# Editing a nanobody against a poxvirus phosphatase

The target was the tyrosine/serine protein phosphatase of Crocodylidpoxvirus.

Target sequence: MGGKSNLYRDLILMSTDTRAAFLPTEITQVTKNIYLGGYDNVSSGEFRRHGFAYILNLSQMAYRAEGVKVISLNVEDSPRQNISQYFKRFNALLDHCEKSDKKILVHCVAGVNRSGAAVLSYLISKKPEDVDMLIYFLFIYHLLKRKRGAFVENAAFREQIVSYYVA

Starting nanobody, numbered sequentially along its chain: QVQLQESGGGLVQAGGSLRLSCAASGSTSRILSMDWDRQAPGKQRELVATIAVQEILDYADSVKGRFTISRDNAKNTVYLQMNSLKPEDTAVYYCNAIRYTGGGPLPNYWGQGTQVTVSS

Structure prediction before any mutation:
Amino acid sequence: MGGKSNLYRDLILMSTDTRAAFLPTEITQVTKNIYLGGYDNVSSGEFRRHGFAYILNLSQMAYRAEGVKVISLNVEDSPRQNISQYFKRFNALLDHCEKSDKKILVHCVAGVNRSGAAVLSYLISKKPEDVDMLIYFLFIYHLLKRKRGAFVENAAFREQIVSYYVA
Amino acid sequence: QVQLQESGGGLVQAGGSLRLSCAASGSTSRILSMDWDRQAPGKQRELVATIAVQEILDYADSVKGRFTISRDNAKNTVYLQMNSLKPEDTAVYYCNAIRYTGGGPLPNYWGQGTQVTVSS
């Protein structure tokens, strides 16, 4: 039991340690209601075209967005940041948006690491019971990295997600 | 052991709409994603739209804003609503499913395709 869990964690971390193909520049629709982006997508005004009810701001940048509820969390993009302390809050907010049919933009500065980790945490938390975690994790990660070019490139964040979800 | 049956194709004027359906039968549990691909004569097959686990959506740039993929889990059916159709959308549209089978390769299942023709 413990040996299989360690093998799965190692396989996931090895298989997600790949080069980024390009840097994202636009807001990406991830699901019906969950969108992923960077600070440039907010400062440029691009976000206004999507009808967001919520923004989860992980960029540590302050700004105003009239008509949108902005939730800001003080998260650094560093190997030393404990991001897993926020996973329950990320998951609850994103789950609320999906269930209430309210659109949310999840963003950090580059739209890669902090915001990517929040979205990935949520999607992994929804894994069906009858699908293997190794397959599910790798399927989700590589699908989103293909769309974004760069996705959760902070290795410490991938380690924290794996430690939190992979038994 | 998944069978996919496409329907809803046909001839339509530019600017018109069509709705494609892909009904899945057989061992339909554990489907990880269902896709619409298309292939025009003399061109490579291209991904048009995806609906995956947790309702993850993906669209080709050429169809964003015009096409919408959706799923009716009760009917094991995926739909492609195609609006504002252009002659460039003319192709055979294929439904594809990726299924988790408990380990090993993730098998792909394909439908036979449905023709969409958009006249100018």

All structures, and all judgments of whether binding rose, fell or held, were computed rather than measured.

## Candidate 1: alanine 52 to phenylalanine, leucine 57 to lysine, aspartate 58 to glycine, leucine 106 to tyrosine

In the starting nanobody, the first parent, Ala52 grazed target Phe139 and Leu143, and Leu57 made a backbone hydrogen bond with target Val30. Asp58 formed a salt bridge with target Lys147, and Leu106 rested on target Ile135.

The candidate greatly underperformed in silico. No reliable pose emerged, and no single edit could be blamed.

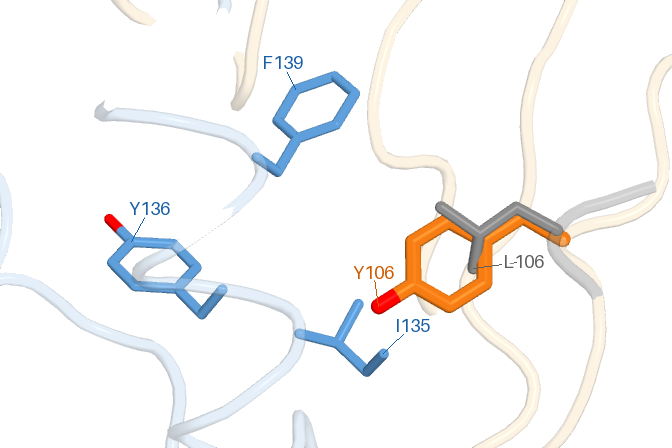
Leucine 106 to tyrosine, overlaid on the parent's pose, with the old side chain gray, the new one orange, and target Ile135, Tyr136 and Phe139 blue. Dashes in these pictures mark polar contacts in a single prediction; the text follows the consensus of the predictions, so the two can differ.

## Candidate 2: isoleucine 56 to leucine, leucine 106 to tryptophan

Ile56, in the binder's CDR2 loop, sat against target Leu123, Ile140 and Leu143, while Leu106 in CDR3 met target Ile135.

The pair was predicted to be strongly deleterious, leaving the binder's placement uncertain. Both positions stayed hydrophobic, so shape or size may have mattered.

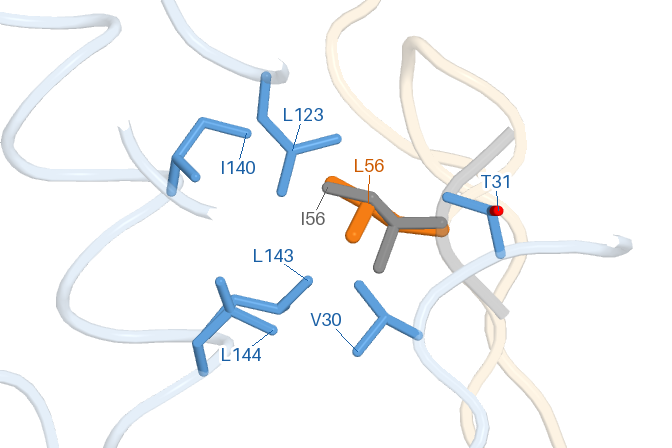
Isoleucine 56 to leucine, near target Leu123, Ile140 and Leu143.

## Candidate 3: aspartate 58 to threonine, tyrosine 100 to tryptophan

Binder Asp58 paired with target Lys147, and Tyr100 in CDR3 lay across target Val131, Asp132 and Ile135.

The edits were predicted to be neutral, and the parent stayed. Trp100 kept those neighbors, Thr58 only brushed target Leu143 and Lys147, and binder Leu106 left target Ile135. Either the salt bridge was dispensable or the larger ring offset its loss.

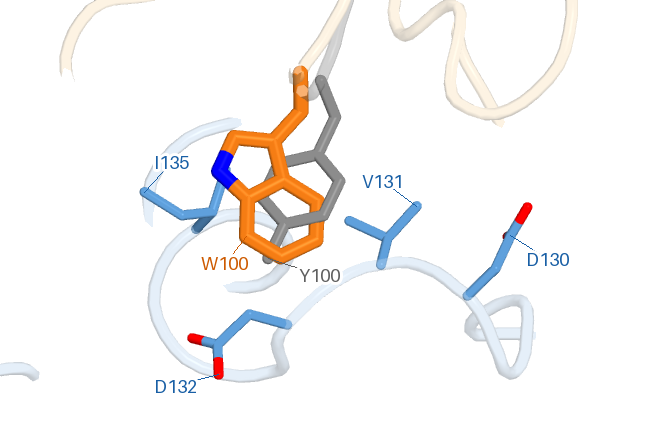
Tyrosine 100 to tryptophan, beside target Val131, Asp132 and Ile135.

## Candidate 4: leucine 32 to tyrosine, alanine 52 to isoleucine

Leu32 in CDR1 leaned on target Phe139, which binder Ala52 also touched lightly.

In silico, this candidate underperformed badly and had no dependable pose. Enlarging both residues plausibly crowded the target's ring.

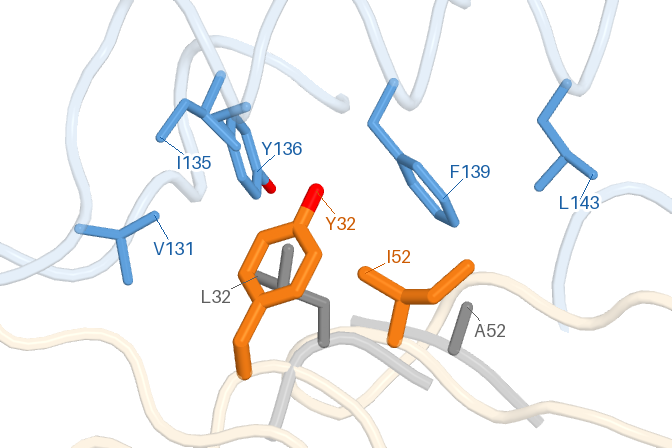
Leucine 32 to tyrosine and alanine 52 to isoleucine, around target Phe139 and Leu143.

## Candidate 5: leucine 32 to glutamine, glutamine 54 to tyrosine, aspartate 58 to valine, tyrosine 100 to aspartate

Gln54 in CDR2 hydrogen-bonded to the target's Tyr136 and Lys126 backbone. Binder Leu32, Asp58 and Tyr100 met target Phe139, Lys147 and Asp132, respectively.

The predicted effect was severely deleterious, with contacts unresolved. Among several possible causes, binder Asp100 could have repelled target Asp130 and Asp132.

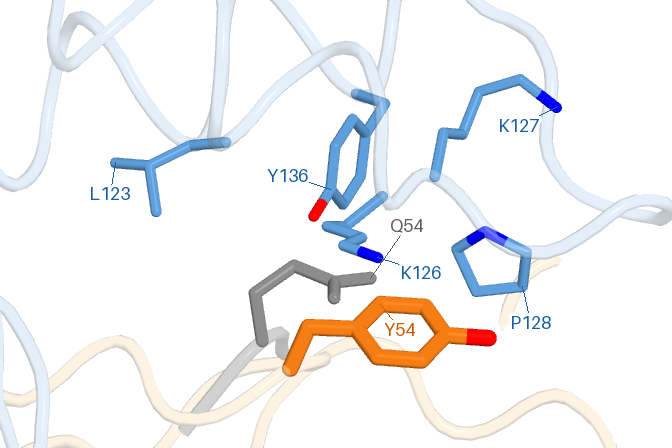
Glutamine 54 to tyrosine, near target Leu123, Lys126 and Tyr136.

## Candidate 6: serine 33 to aspartate, alanine 52 to valine, isoleucine 56 to asparagine, aspartate 58 to isoleucine

Binder Ser33 and Ala52 skimmed target Phe139, Ile56 occupied the patch around target Leu143, and Asp58 paired with target Lys147.

The set underperformed by a wide margin in silico, without a trustworthy pose. Aspartate and asparagine are costly to strip of water and may have suited this greasy surface poorly.

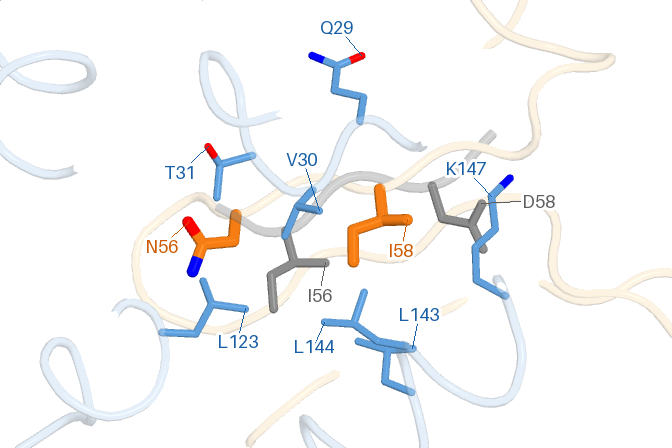
Isoleucine 56 to asparagine and aspartate 58 to isoleucine, near target Leu123, Leu143 and Lys147.

## Candidate 7: leucine 32 to arginine, serine 33 to threonine, isoleucine 56 to valine, tyrosine 100 to serine

Binder Leu32 and Ser33 bordered target Phe139, while Ile56 and Tyr100 covered target Leu143 and Ile135, respectively.

These edits were predicted to be highly deleterious. No pose was convincing, perhaps because two side chains shrank while a charge replaced a hydrophobic contact.

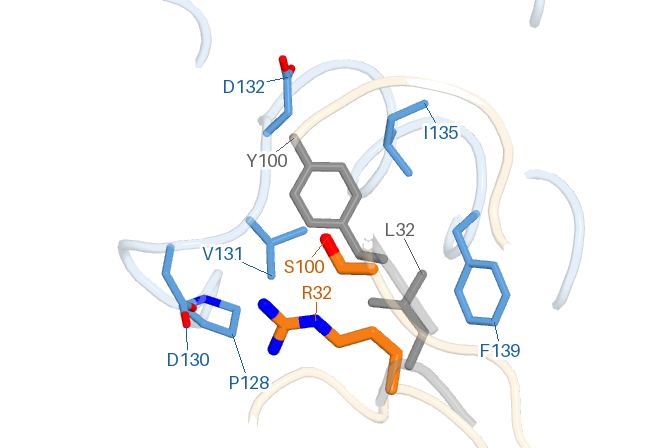
Leucine 32 to arginine and tyrosine 100 to serine, overlaid on the parent's pose near target Val131, Ile135 and Phe139.

## Candidate 8: leucine 32 to tyrosine, alanine 52 to aspartate

Both original binder residues faced target Phe139, with Ala52 also grazing target Leu143.

The parent far outperformed this candidate in silico. The new contacts could not be established, but bulk at position 32 or buried charge at 52 might explain the loss.

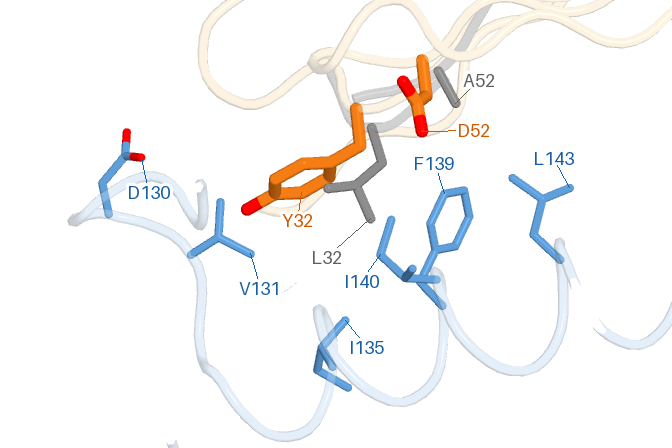
Leucine 32 to tyrosine and alanine 52 to aspartate, overlaid on the parent's pose near target Phe139 and Leu143.

## Candidate 9: arginine 30 to methionine, leucine 32 to isoleucine, isoleucine 56 to glycine, leucine 57 to isoleucine

Arg30 in CDR1 formed a salt bridge with target Asp130. Binder Leu32 and Ile56 covered the target's hydrophobic helical face, and Leu57 lay along target Gln29, Thr31 and Lys32.

Together the edits were predicted to be strongly deleterious, and the pose was uncertain. Glycine probably left a gap where Ile56 had been, though its effect was not isolated.

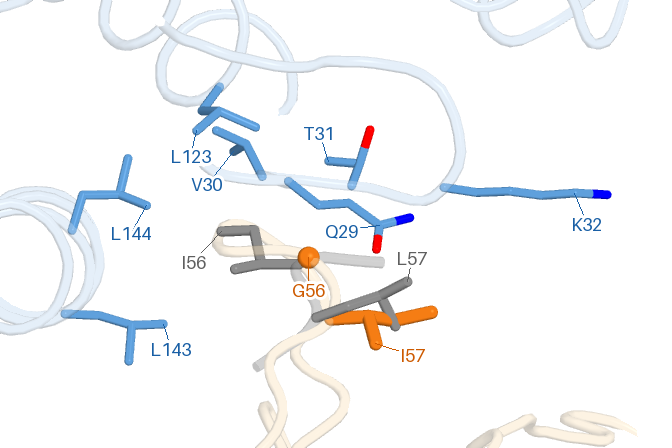
Isoleucine 56 to glycine and leucine 57 to isoleucine, overlaid on the parent's pose near target Val30, Leu123 and Leu143.

## Candidate 10: leucine 32 to valine, alanine 52 to tyrosine

Binder Leu32 pressed against target Phe139, with Ala52 at its fringe.

This pair underperformed heavily in silico and could not be placed reliably. A shorter residue at 32 may have sacrificed packing without making room for a ring at 52.

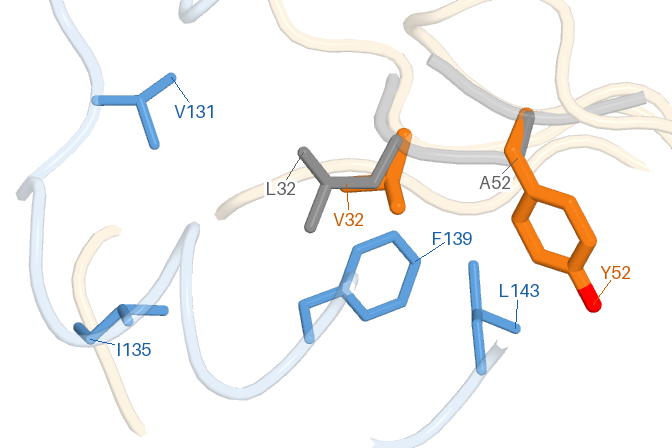
Leucine 32 to valine and alanine 52 to tyrosine, beside target Phe139 and Leu143.

## Candidate 11: leucine 32 to methionine, glutamate 55 to phenylalanine

Binder Leu32 contacted target Phe139, whereas Glu55 in CDR2 scarcely reached target Val30, Thr31 and Lys32.

The edits were predicted to be deleterious, though less so than the earlier losses. Without a dependable pose, contacts offered no explanation.

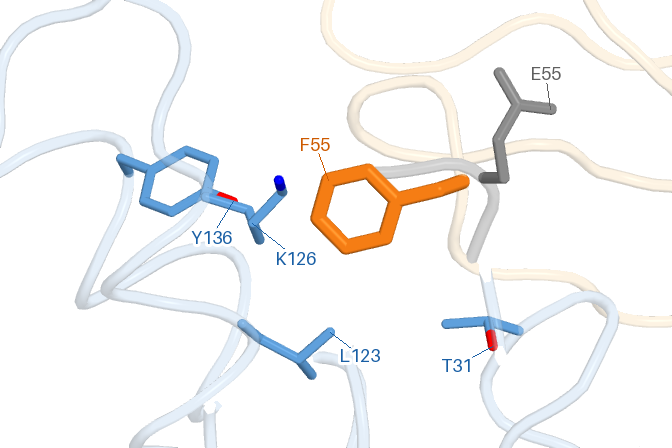
Glutamate 55 to phenylalanine, near target Thr31, Leu123 and Lys126.

## Candidate 12: arginine 30 to asparagine, glycine 104 to leucine

Binder Arg30 paired with target Asp130, and Gly104 in CDR3 had no consistent partner.

The candidate outperformed the parent in silico and replaced it. Asn30 hydrogen-bonded to target Asp130 and touched target Val131, while Leu104 reached target Ile135. Added hydrophobic contact may have helped, although either edit could have supplied the gain.

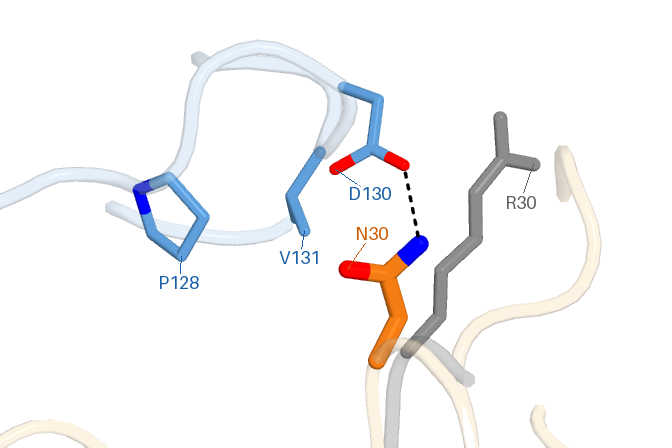
Arginine 30 to asparagine, beside target Pro128, Asp130 and Val131.

## Candidate 13: glutamine 54 to leucine, glutamate 55 to aspartate, proline 105 to arginine, proline 107 to glutamate

Besides its hydrogen bonds, binder Gln54 lay against target Leu123 and Lys126. Glu55 grazed the loop around target Thr31, and neither CDR3 proline made lasting contact.

The combination was predicted to be strongly beneficial and became the parent. Leu54 kept the packing without the hydrogen bonds, Asp55 stayed peripheral, and Arg105 and Glu107 found no steady partner. Elsewhere, target Arg146 gained a hydrogen bond with binder Thr50 and a salt bridge with binder Asp58, and Leu104 reached target Leu134. Binder Val53 and Ile56 lost target Ile140, and Val53 also left target Phe139.

These scattered shifts suggested that the interface had resettled. Leucine may suit the nonpolar surface of target Leu123 and the Lys126 stem, and removing prolines may have freed CDR3, but the contributions could not be separated.

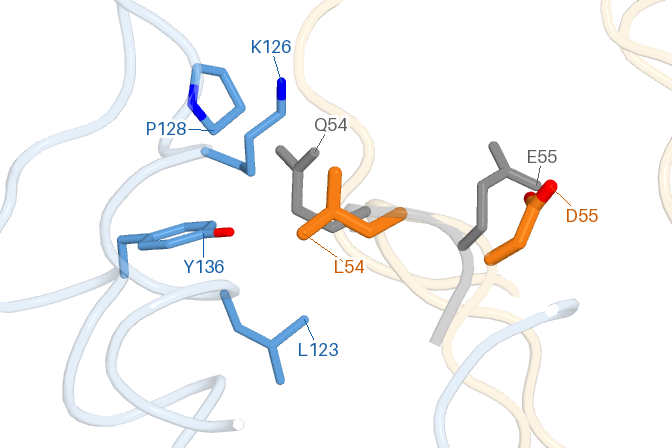
Glutamine 54 to leucine and glutamate 55 to aspartate, near target Leu123, Lys126 and Tyr136.

## Candidate 14: leucine 57 to isoleucine, isoleucine 98 to lysine

In this parent, the backbone of Leu57 hydrogen-bonded to target Lys147, and Ile98 in CDR3 rested on target Phe139.

Predicted to be beneficial, the pair was carried forward. Ile57 kept the backbone bond, which needs no particular side chain. Lys98 only grazed target Phe139, but binder Ser33 and Leu106 now closed against that ring, while Leu104 left target Ile135. The gain may have come from this repacking.

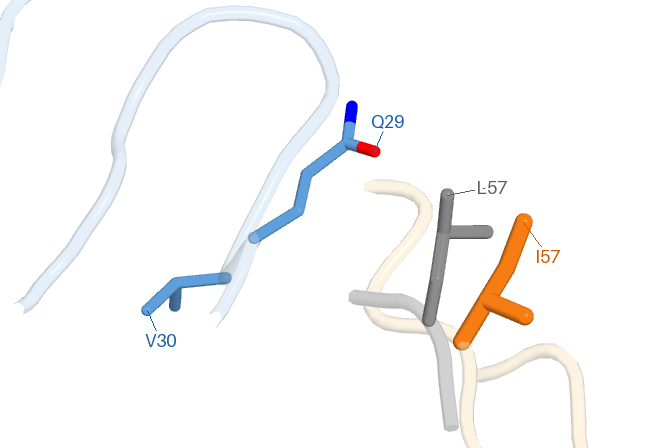
Leucine 57 to isoleucine, beside target Gln29 and Val30.

## Candidate 15: leucine 54 to proline, tyrosine 100 to phenylalanine

Binder Leu54 met target Leu123 and Lys126, and Tyr100 spanned target Asp130, Val131, Asp132 and Ile135.

The candidate underperformed sharply in silico. Pro54 kept its neighbors, but Phe100 lost target Asp130. Despite some new CDR2 packing, binder Ser33, Asp58 and Leu106 lost their interactions with target Phe139, Arg146 and Ile135, respectively. Proline may have distorted CDR2, or the acidic target loop may have preferred a ring with a hydrogen-bond donor.

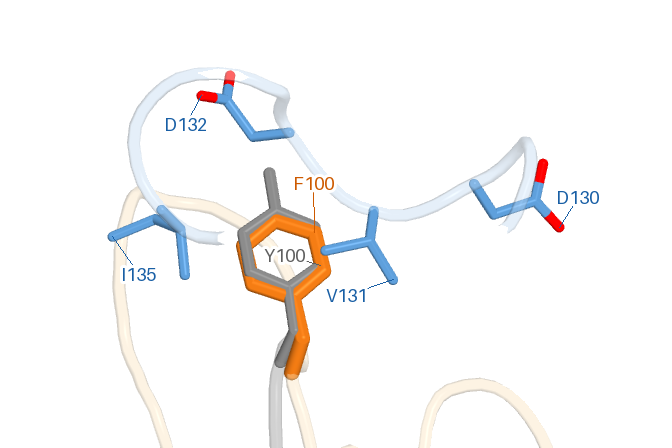
Tyrosine 100 to phenylalanine, near target Asp130, Val131, Asp132 and Ile135.

## Candidate 16: leucine 54 to tyrosine, tyrosine 100 to histidine

Again, binder Leu54 lay on target Leu123 and Lys126, and Tyr100 on the loop around target Val131.

This pair was predicted to be severely deleterious. Tyr54 hydrogen-bonded to the target's Lys126 backbone but left Leu123, His100 lost target Asp130, and binder Ile56 lost target Leu144. The new hydrogen bond apparently could not repay the lost packing.

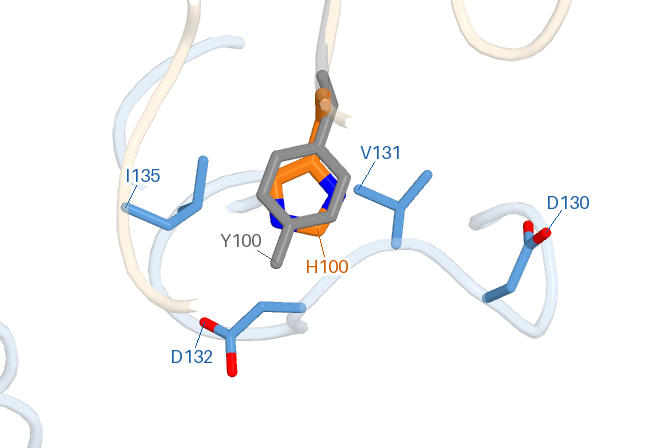
Tyrosine 100 to histidine, near target Asp130, Val131, Asp132 and Ile135.

## Candidate 17: leucine 32 to tyrosine, aspartate 55 to arginine

Binder Leu32 nestled against target Val131 and Phe139, while Asp55 brushed target Val30 and Thr31.

In silico the candidate greatly underperformed, with no reliable pose. Crowding by Tyr32 would fit candidates 4 and 8 too, though the charge reversal could have contributed.

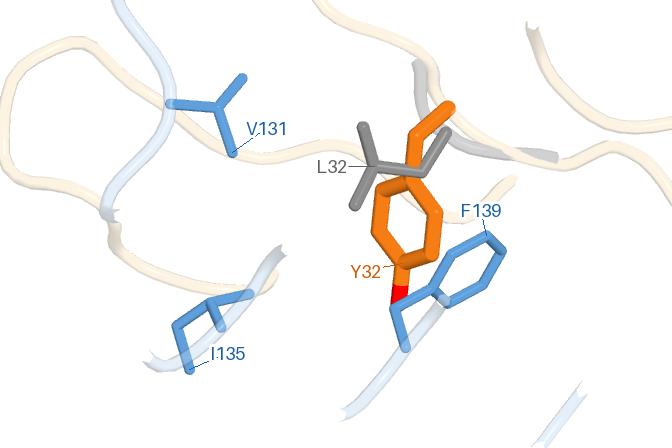
Leucine 32 to tyrosine, overlaid on the parent's pose near target Val131, Ile135 and Phe139.

## The resulting design

Candidate 14 was the overall best, far outperforming the start in silico with a confidently predicted interface. It carried the new residues Asn30, Leu54, Asp55, Ile57, Lys98, Leu104, Arg105 and Glu107.

Final sequence: QVQLQESGGGLVQAGGSLRLSCAASGSTSNILSMDWDRQAPGKQRELVATIAVLDIIDYADSVKGRFTISRDNAKNTVYLQMNSLKPEDTAVYYCNAKRYTGGLRLENYWGQGTQVTVSS

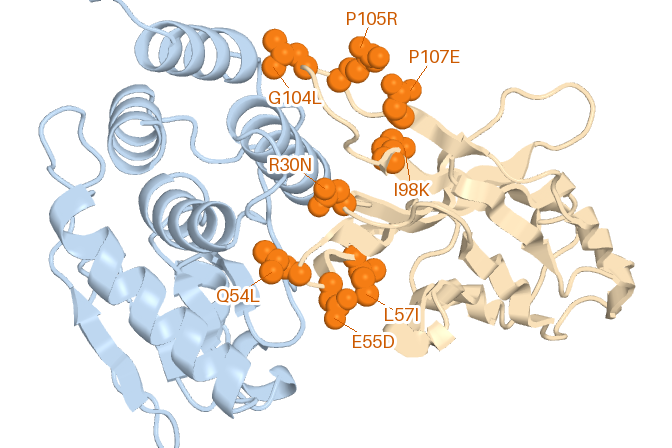
The final complex, with the target pale blue, the binder pale orange and side chains differing from the start as orange spheres.

## What this target wants from a binder

The predictions favored closely fitted, mostly aliphatic coverage of the target's helices. Binder Leu32, Leu106 and the small Ser33 and Ala52 surrounded target Phe139. Leu54 and Ile56 together covered target Leu123, Lys126, Leu143 and Leu144, while Leu104 reached target Tyr8 and Leu134.

At the edges they favored polar partners: binder Thr50 and Asp58 for target Arg146, the Ile57 backbone for target Lys147, and Asn30 and Tyr100 for the target's acidic loop. Position 100 seemed to prefer a large ring bearing a hydrogen-bond donor, since tryptophan was also tolerated.

The predictions disfavored candidates that replaced binder Leu32 or Ile56, enlarged Ala52, put an aromatic ring at 106, put proline or tyrosine at 54, or shrank Tyr100. Because edits always came in groups, these preferences were inferred from recurring patterns, and none was established for a single position alone.